Researcher: How does the starting nanobody sit on its target, a DUF3081 family protein from Shewanella?

Target sequence: MNHAINMTQALRVYALVIDKGTKAQDSQQANTQQLNTESDDNSYCYEEMLAWSDYDGYTAYLKYNQVTLTLLFHGKYLLDYPSDAKLAAFIQKLNKLANEVK

Starting design: QVQLVESGGGSVQAGGSLRLSCAASGTIFKINALGWFRQAPGKEREGVAALSVRTGDTYYADSVKGRFTVSLDNAKNTVYLQMNSLKPEDTALYYCAAAYLAFGPSLDEEGYNYWGQGTQVTVSA

Predicted complex (target, then binder):
Amino acid sequence: MNHAINMTQALRVYALVIDKGTKAQDSQQANTQQLNTESDDNSYCYEEMLAWSDYDGYTAYLKYNQVTLTLLFHGKYLLDYPSDAKLAAFIQKLNKLANEVK
Amino acid sequence: QVQLVESGGGSVQAGGSLRLSCAASGTIFKINALGWFRQAPGKEREGVAALSVRTGDTYYADSVKGRFTVSLDNAKNTVYLQMNSLKPEDTALYYCAAAYLAFGPSLDEEGYNYWGQGTQVTVSA
């Protein structure tokens, strides 16, 4: 059993979901052309991967099929998963999406 | 969907000052960090200064601490780099960068998602 999460890949996937995804709730209207004006609903979804962050941007989250990866500062992370099979599927999905990004 | 346009570069004698500007536009509401990087000829690009949009926390490379100041004007969507006591070693192409996340060492270029084209700073002896 190893630590399968590569932080560089996870950050690439986070960026991919924000760039290509859609807001999880499309009914919110905010001034998207102003820094520091985002509403507190900032989650995005791309190919079933959900991404969001805390208000200040110091903690980020990736979620896929009941597995949540929490990205923390200094290269640290947390995983919350209901089974080893679900974790393995998450890692495969993460790797697949990371390969879409150079 | 984020555009960054740098300005304010130029030539100055050692000991002088310059202020760089970087105007951000587009769908910038998701940006939580803004930073300045530089690349001297024949060297790797290195982080200079960074700022967290939400908290105002700042980070500086040791080589520029006390001489450079990064700041943000939210109303203008513009980040600045005030460069004082310039040295010939500060000669480089200076880039503005923007990131979705503000955590960790903000001077690691791998965390930045959008980049400007750069503005040249030349400091003569």

Modeller: The structures and binding effects here are all computed from models, not measured. Numbering is sequential along each chain, without an antibody scheme. CDR1 and framework residues Asn74 and Asn77 lie against the target's loop from Thr32 to Leu35. CDR2 meets target Asn36 and Tyr55 to Tyr58, while CDR3 reaches helix residues Leu11 to Asp19 and strand residues Ala60, Leu72 and Phe73. Each step is compared with the parent, the best design so far.

Researcher: Binder Ile28 in CDR1 shares a backbone hydrogen bond with target Thr32 and rests against Gln33, Gln34 and Leu35. What is the expected affinity change for I28P?

Modeller: A large predicted decrease, with no reliable pose. Proline restricts the backbone, which may distort CDR1.

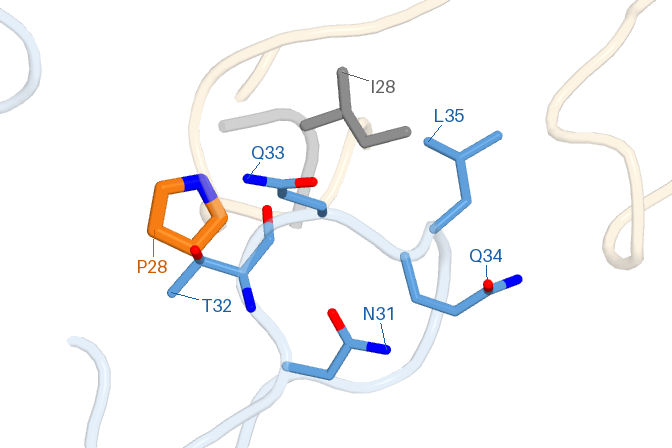
I28P laid onto the parent's pose near target Asn31 to Leu35, with the old side chain gray, the new one orange and target residues blue. These views use one predicted model apiece and draw its polar contacts as dashes; the text goes by what most predictions agree on, which may be fewer bonds.

Researcher: Binder Tyr114 in CDR3 hydrogen-bonds to target Asp19. Does Y114W hurt or help predicted binding?

Modeller: It helps, and joins the parent. Yet tryptophan only grazes Asp19, and binder Arg54 and Tyr100 lose target Asn36 and Tyr14 respectively. The contacts don't explain the gain.

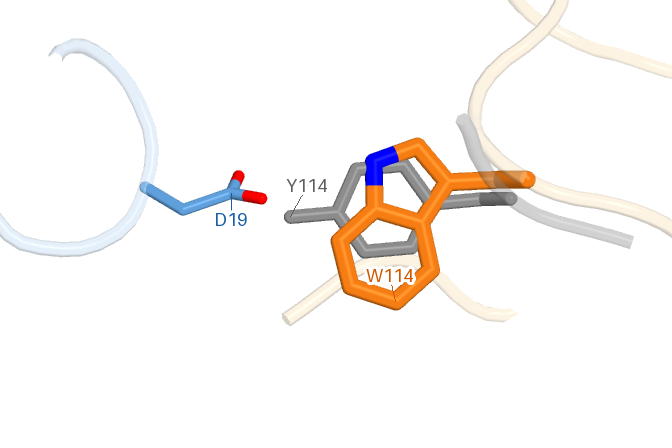
Y114W beside target Asp19.

Researcher: Binder Gly111, also in CDR3, has no lasting target contact. Would you expect G111I to loosen the hold?

Modeller: No, the predicted hold tightens, so it is carried forward. Isoleucine meets target Leu11, probably burying hydrophobic surface that glycine cannot cover. Elsewhere binder Val53 gains target Leu35, while binder Tyr59 and Pro105 lose target Tyr58 and His74 respectively.

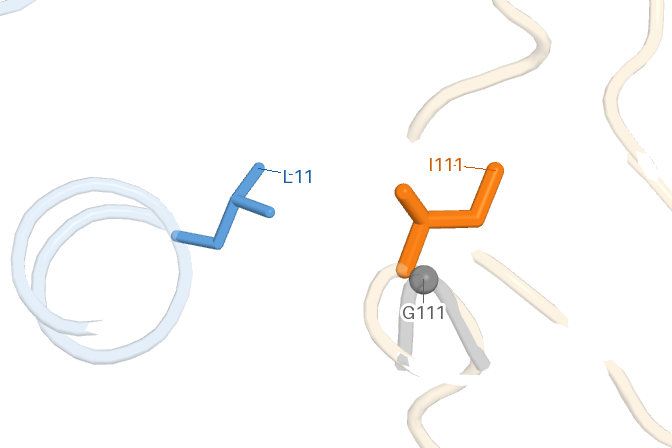
G111I beside target Leu11.

Researcher: Binder Asp57 in CDR2 hydrogen-bonds to target Tyr58. Would swapping in D57S be an upgrade?

Modeller: No, a large predicted downgrade. Serine makes no stable contact, and binder Thr55 loses its own bond to Tyr58. Serine may be too short to replace the carboxylate in holding that tyrosine.

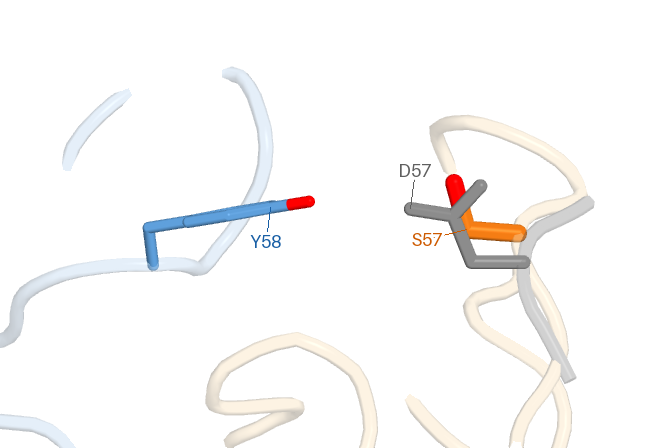
D57S beside target Tyr58.

Researcher: Binder Val53 in CDR2 nestles against target Leu35 and Asn36. In which direction does V53S push binding?

Modeller: Downward, in the prediction. There is a backbone hydrogen bond to Asn36, but the packing goes, suggesting that valine's nonpolar bulk is worth more here.

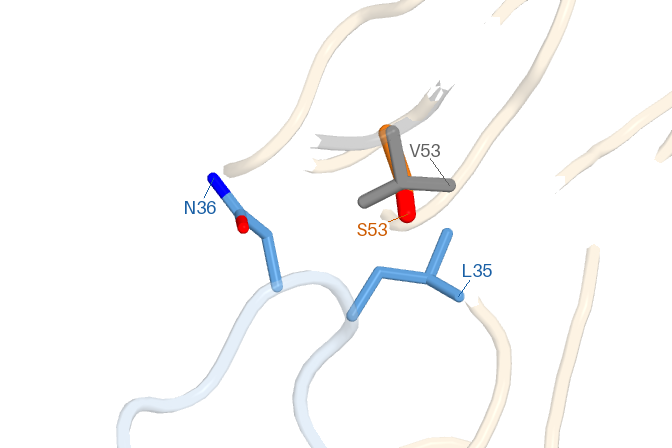
V53S with target Leu35 and Asn36.

Researcher: Binder Gly26 in CDR1 just brushes target Thr32 and Gln33. What affinity change is expected from G26S?

Modeller: A steep predicted drop, and the pose is uncertain. Such light contact doesn't account for it; perhaps the loop needs a backbone shape that glycine adopts more easily.

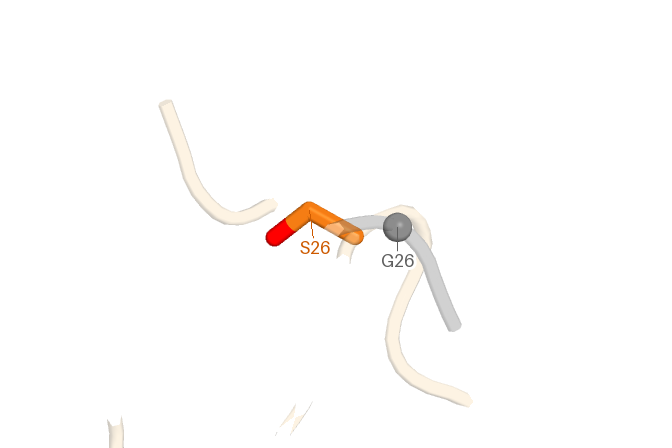
G26S, with no target residue near enough to draw.

Researcher: Binder Ser52 in CDR2 lies against target Tyr58. Say whether S52W hurts or helps.

Modeller: It is predicted to hurt badly, leaving no dependable pose. The bulky indole probably has no room beside Tyr58.

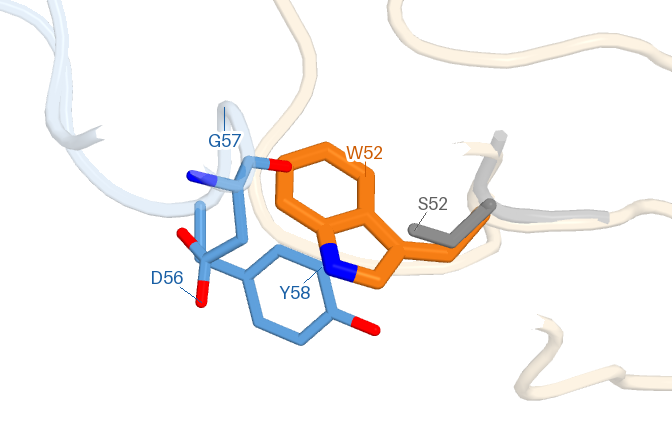
S52W laid onto the parent's pose near target Asp56, Gly57 and Tyr58.

Researcher: Binder Gly104 in CDR3 skims target Tyr58 and Phe73. Would you expect G104L to weaken the grip?

Modeller: Yes, the modelled grip is far weaker, and the binder can't be placed with confidence. Leucine might crowd those rings or disturb the bend of CDR3.

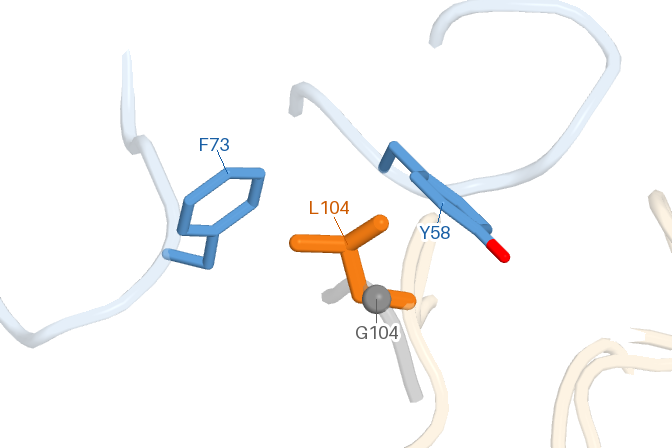
G104L laid onto the parent's pose near target Tyr58 and Phe73.

Researcher: Binder Thr27 in CDR1 grazes target Thr32, and binder Leu101 in CDR3 sits against target Tyr14 and Ala60. Would T27A with L101A be an upgrade?

Modeller: No, the pair is a major predicted downgrade. Binder Ala27 has no persistent contact, and Ala101 only brushes target Tyr14, Gly57 and Ala60. Binder Phe103 and Ile111 also lose target Tyr58 and Leu11 respectively. Reduced hydrophobic packing is plausible, but this step cannot separate the mutations.

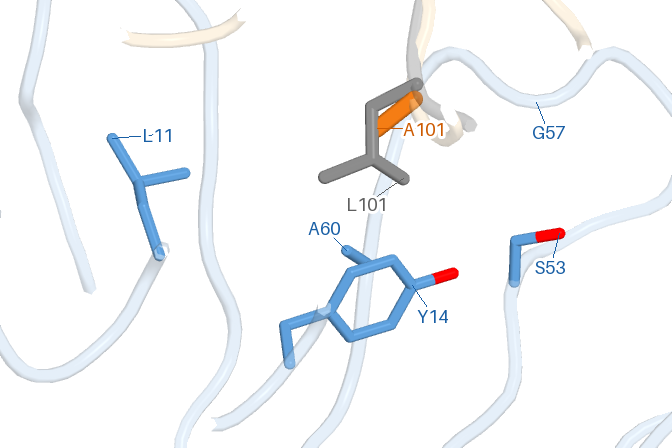
L101A with target Tyr14, Gly57 and Ala60.

Researcher: In the parent, binder Phe29 in CDR1 contacts target Thr32, Thr37 and Glu38, with backbone hydrogen bonds to Thr32 and Glu38. Which way does F29Q push binding?

Modeller: Predicted binding goes down. Glutamine keeps no regular contact, and binder Val53 slips off target Leu35 and Asn36. The broad ring may support this target loop better than a flexible polar chain does.

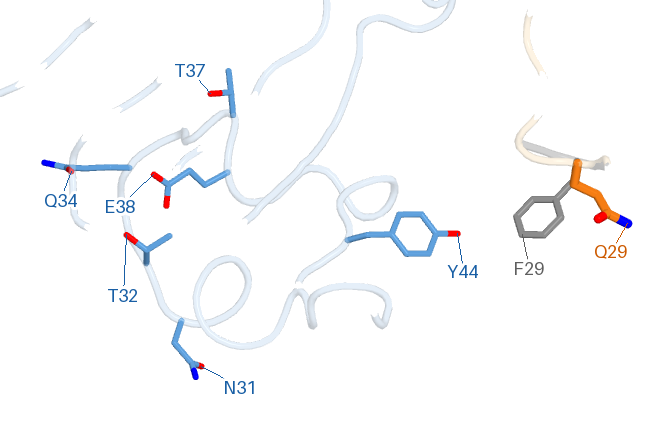
F29Q near target Thr32, Thr37 and Glu38.

Researcher: Back to binder Ile28, with its backbone bond to target Thr32 and packing from Gln33 to Leu35. What is the expected affinity change for I28T?

Modeller: None to speak of is predicted, so the parent stands. Threonine holds no consistent contact, and binder Phe29 and Ile31 lose target Thr32 and Leu35 respectively. The contacts don't explain this tolerance, but it suggests proline's problem is backbone shape rather than isoleucine's absence.

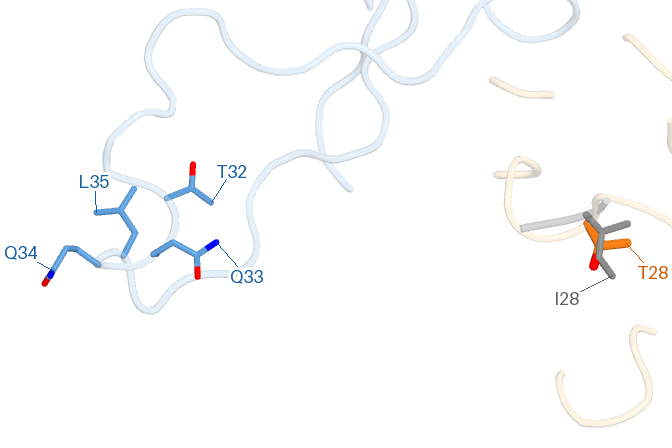
I28T along target Thr32 to Leu35.

Researcher: Binder Val53 touches target Leu35 and Asn36. Its neighbor Arg54 hydrogen-bonds to Asn36 and lies against Glu38, Tyr55 and Asp56. Does V53T with R54N hurt or help?

Modeller: Together they hurt predicted binding greatly. Binder Thr53 has no stable contact, Asn54 keeps only target Asp56, and binder Ile28 loses target Thr32 to Gln34. Losing both nonpolar packing and a positive charge may be responsible, though neither mutation is isolated.

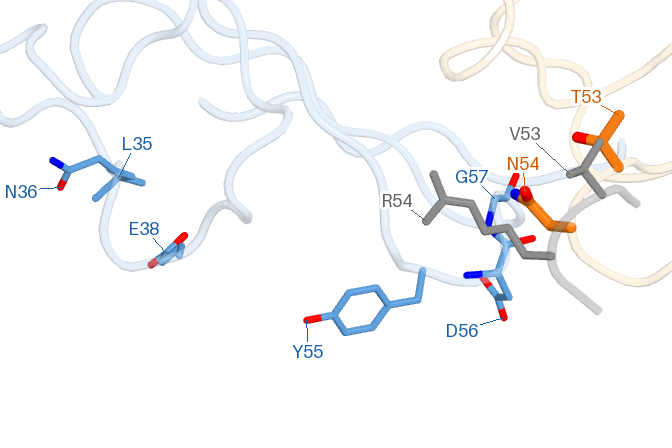
V53T and R54N near target Leu35, Asn36, Tyr55 and Asp56.

Researcher: Take binder Arg54 alone, with those contacts to target Asn36, Glu38, Tyr55 and Asp56. Would you expect R54S to loosen the hold?

Modeller: Yes, the predicted hold loosens. Serine scarcely reaches Tyr55 and Asp56, and binder Val53 loses its packing too. Arginine's length and charge probably suit this acidic stretch.

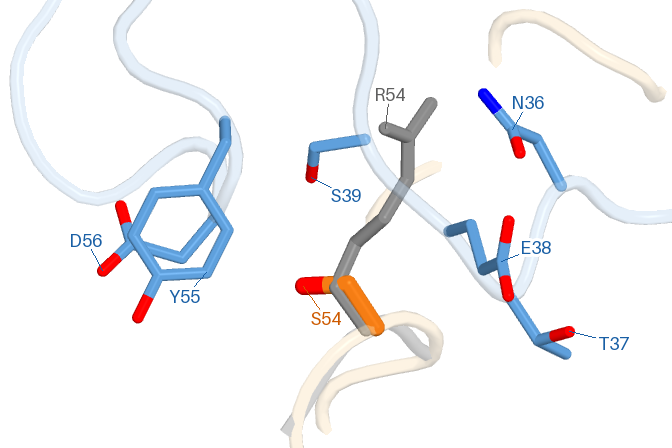
R54S near target Asn36, Glu38, Tyr55 and Asp56.

Researcher: Binder Phe103 in CDR3 sits among target Leu11, Tyr58, Leu71, Leu72 and Phe73, with a backbone bond to target Gly57. Suppose someone swapped in F103Y. An upgrade?

Modeller: No, a severe computed downgrade, without a trustworthy pose. The added hydroxyl probably clashes or is buried without a partner in this hydrophobic pocket.

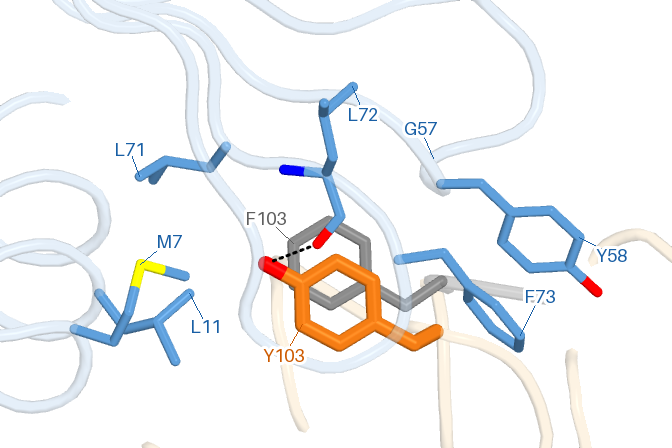
F103Y among target Leu11, Tyr58, Leu71, Leu72 and Phe73.

Researcher: Return to binder Phe29, against target Thr32, Thr37 and Glu38. In which direction does F29T move binding?

Modeller: The prediction moves downward. Threonine only skims Thr32, Gln34 and Thr37, while binder Ile28 and Asn77 lose hydrogen bonds to that loop. Like glutamine, it seems unable to replace the ring's packing.

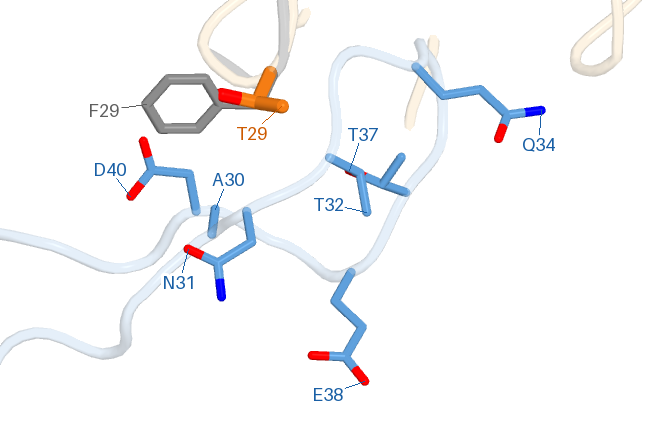
F29T near target Thr32, Gln34, Thr37 and Glu38.

Researcher: At the same binder position, where phenylalanine meets target Thr32, Thr37 and Glu38, what affinity change is expected for F29K?

Modeller: A large predicted decrease. Lysine finds no lasting partner, even with Glu38 nearby, and binder Ile28 and Asn74 lose bonds to the target loop. Charge apparently cannot substitute for the ring either.

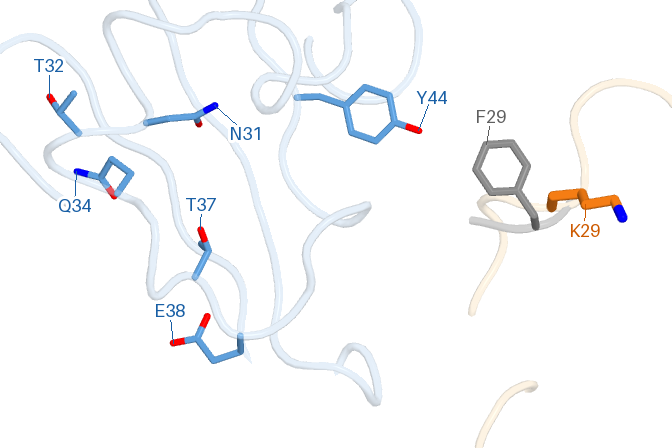
F29K near target Thr32, Thr37 and Glu38.

Researcher: Binder Asn32 in CDR1 rests on target Gly57, and binder Ser52 on target Tyr58. Does N32K with S52G hurt or help?

Modeller: The pair helps predicted binding, and both enter the parent. Binder Lys32 keeps target Gly57 and adds a hydrogen bond to target Ser53. Binder Gly52 has no steady contact, and Val53 loses target Leu35. Lysine's reach may help, or glycine may make room near Tyr58, which would fit the tryptophan result. Neither earns the credit alone.

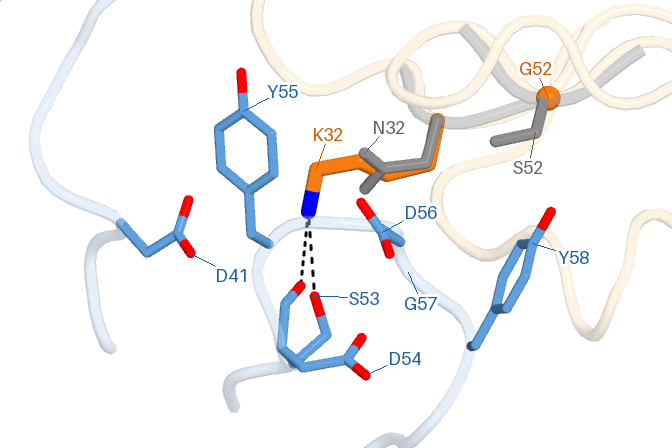
N32K and S52G near target Ser53, Gly57 and Tyr58.

Researcher: Binder Leu101 now lies against target Tyr14, Gly57 and Ala60. Would you expect L101S to loosen the hold?

Modeller: Yes, it loosens in the model. Serine makes only glancing contact with Tyr14 and Gly57, while binder Phe103 gains target Ala60 but loses Tyr58. Leucine probably fills space that a small side chain leaves empty, consistent with the earlier alanine pair.

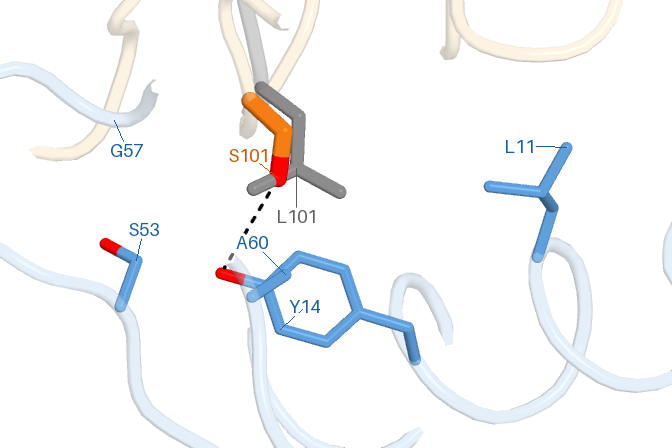
L101S with target Tyr14, Gly57 and Ala60.

Researcher: Which design is best overall?

Modeller: The one carrying Y114W, G111I, N32K and S52G. It is predicted to bind far better than the start, with a confidently modelled interface.

Final design: QVQLVESGGGSVQAGGSLRLSCAASGTIFKIKALGWFRQAPGKEREGVAALGVRTGDTYYADSVKGRFTVSLDNAKNTVYLQMNSLKPEDTALYYCAAAYLAFGPSLDEEIYNWWGQGTQVTVSA

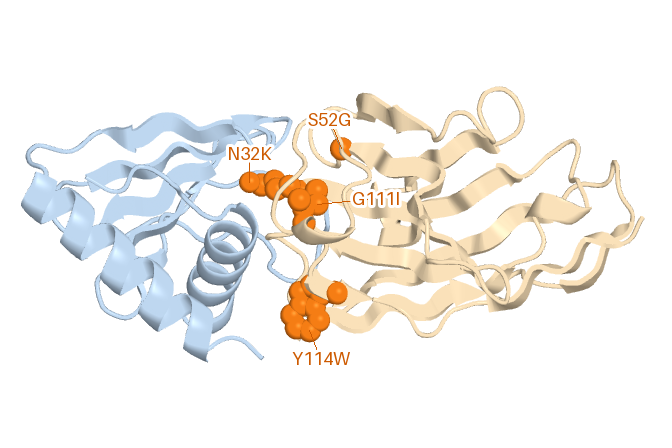
The final complex, with the target pale blue, the binder pale orange and the side chains that differ from the start as orange spheres.

Researcher: What does this target want from a binder?

Modeller: The predictions favor hydrophobic CDR3 side chains: Phe103 in the pocket around target Leu11, Tyr58 and Leu72, Leu101 against target Tyr14 and Ala60, and Ile111 on target Leu11. They also prefer Trp114, for unclear reasons. Along the target's Thr32 to Asn36 loop, they favor the ring of binder Phe29 and the nonpolar Val53.

The favored polar residues are binder Asp57, bonding to target Tyr58, and the long, positive Arg54, which forms a salt bridge with target Asp41 in the final model. Binder Lys32, reaching target Ser53, is supported only together with Gly52. Binder Tyr100, Asn74 and Asn77 also hydrogen-bond to the target, but no step tests them.

On the binder, the predictions argue for keeping Gly26 and Gly104, and for avoiding proline at 28, bulk at 52, a hydroxyl on the ring at 103, and small or polar replacements at 29, 53 and 101.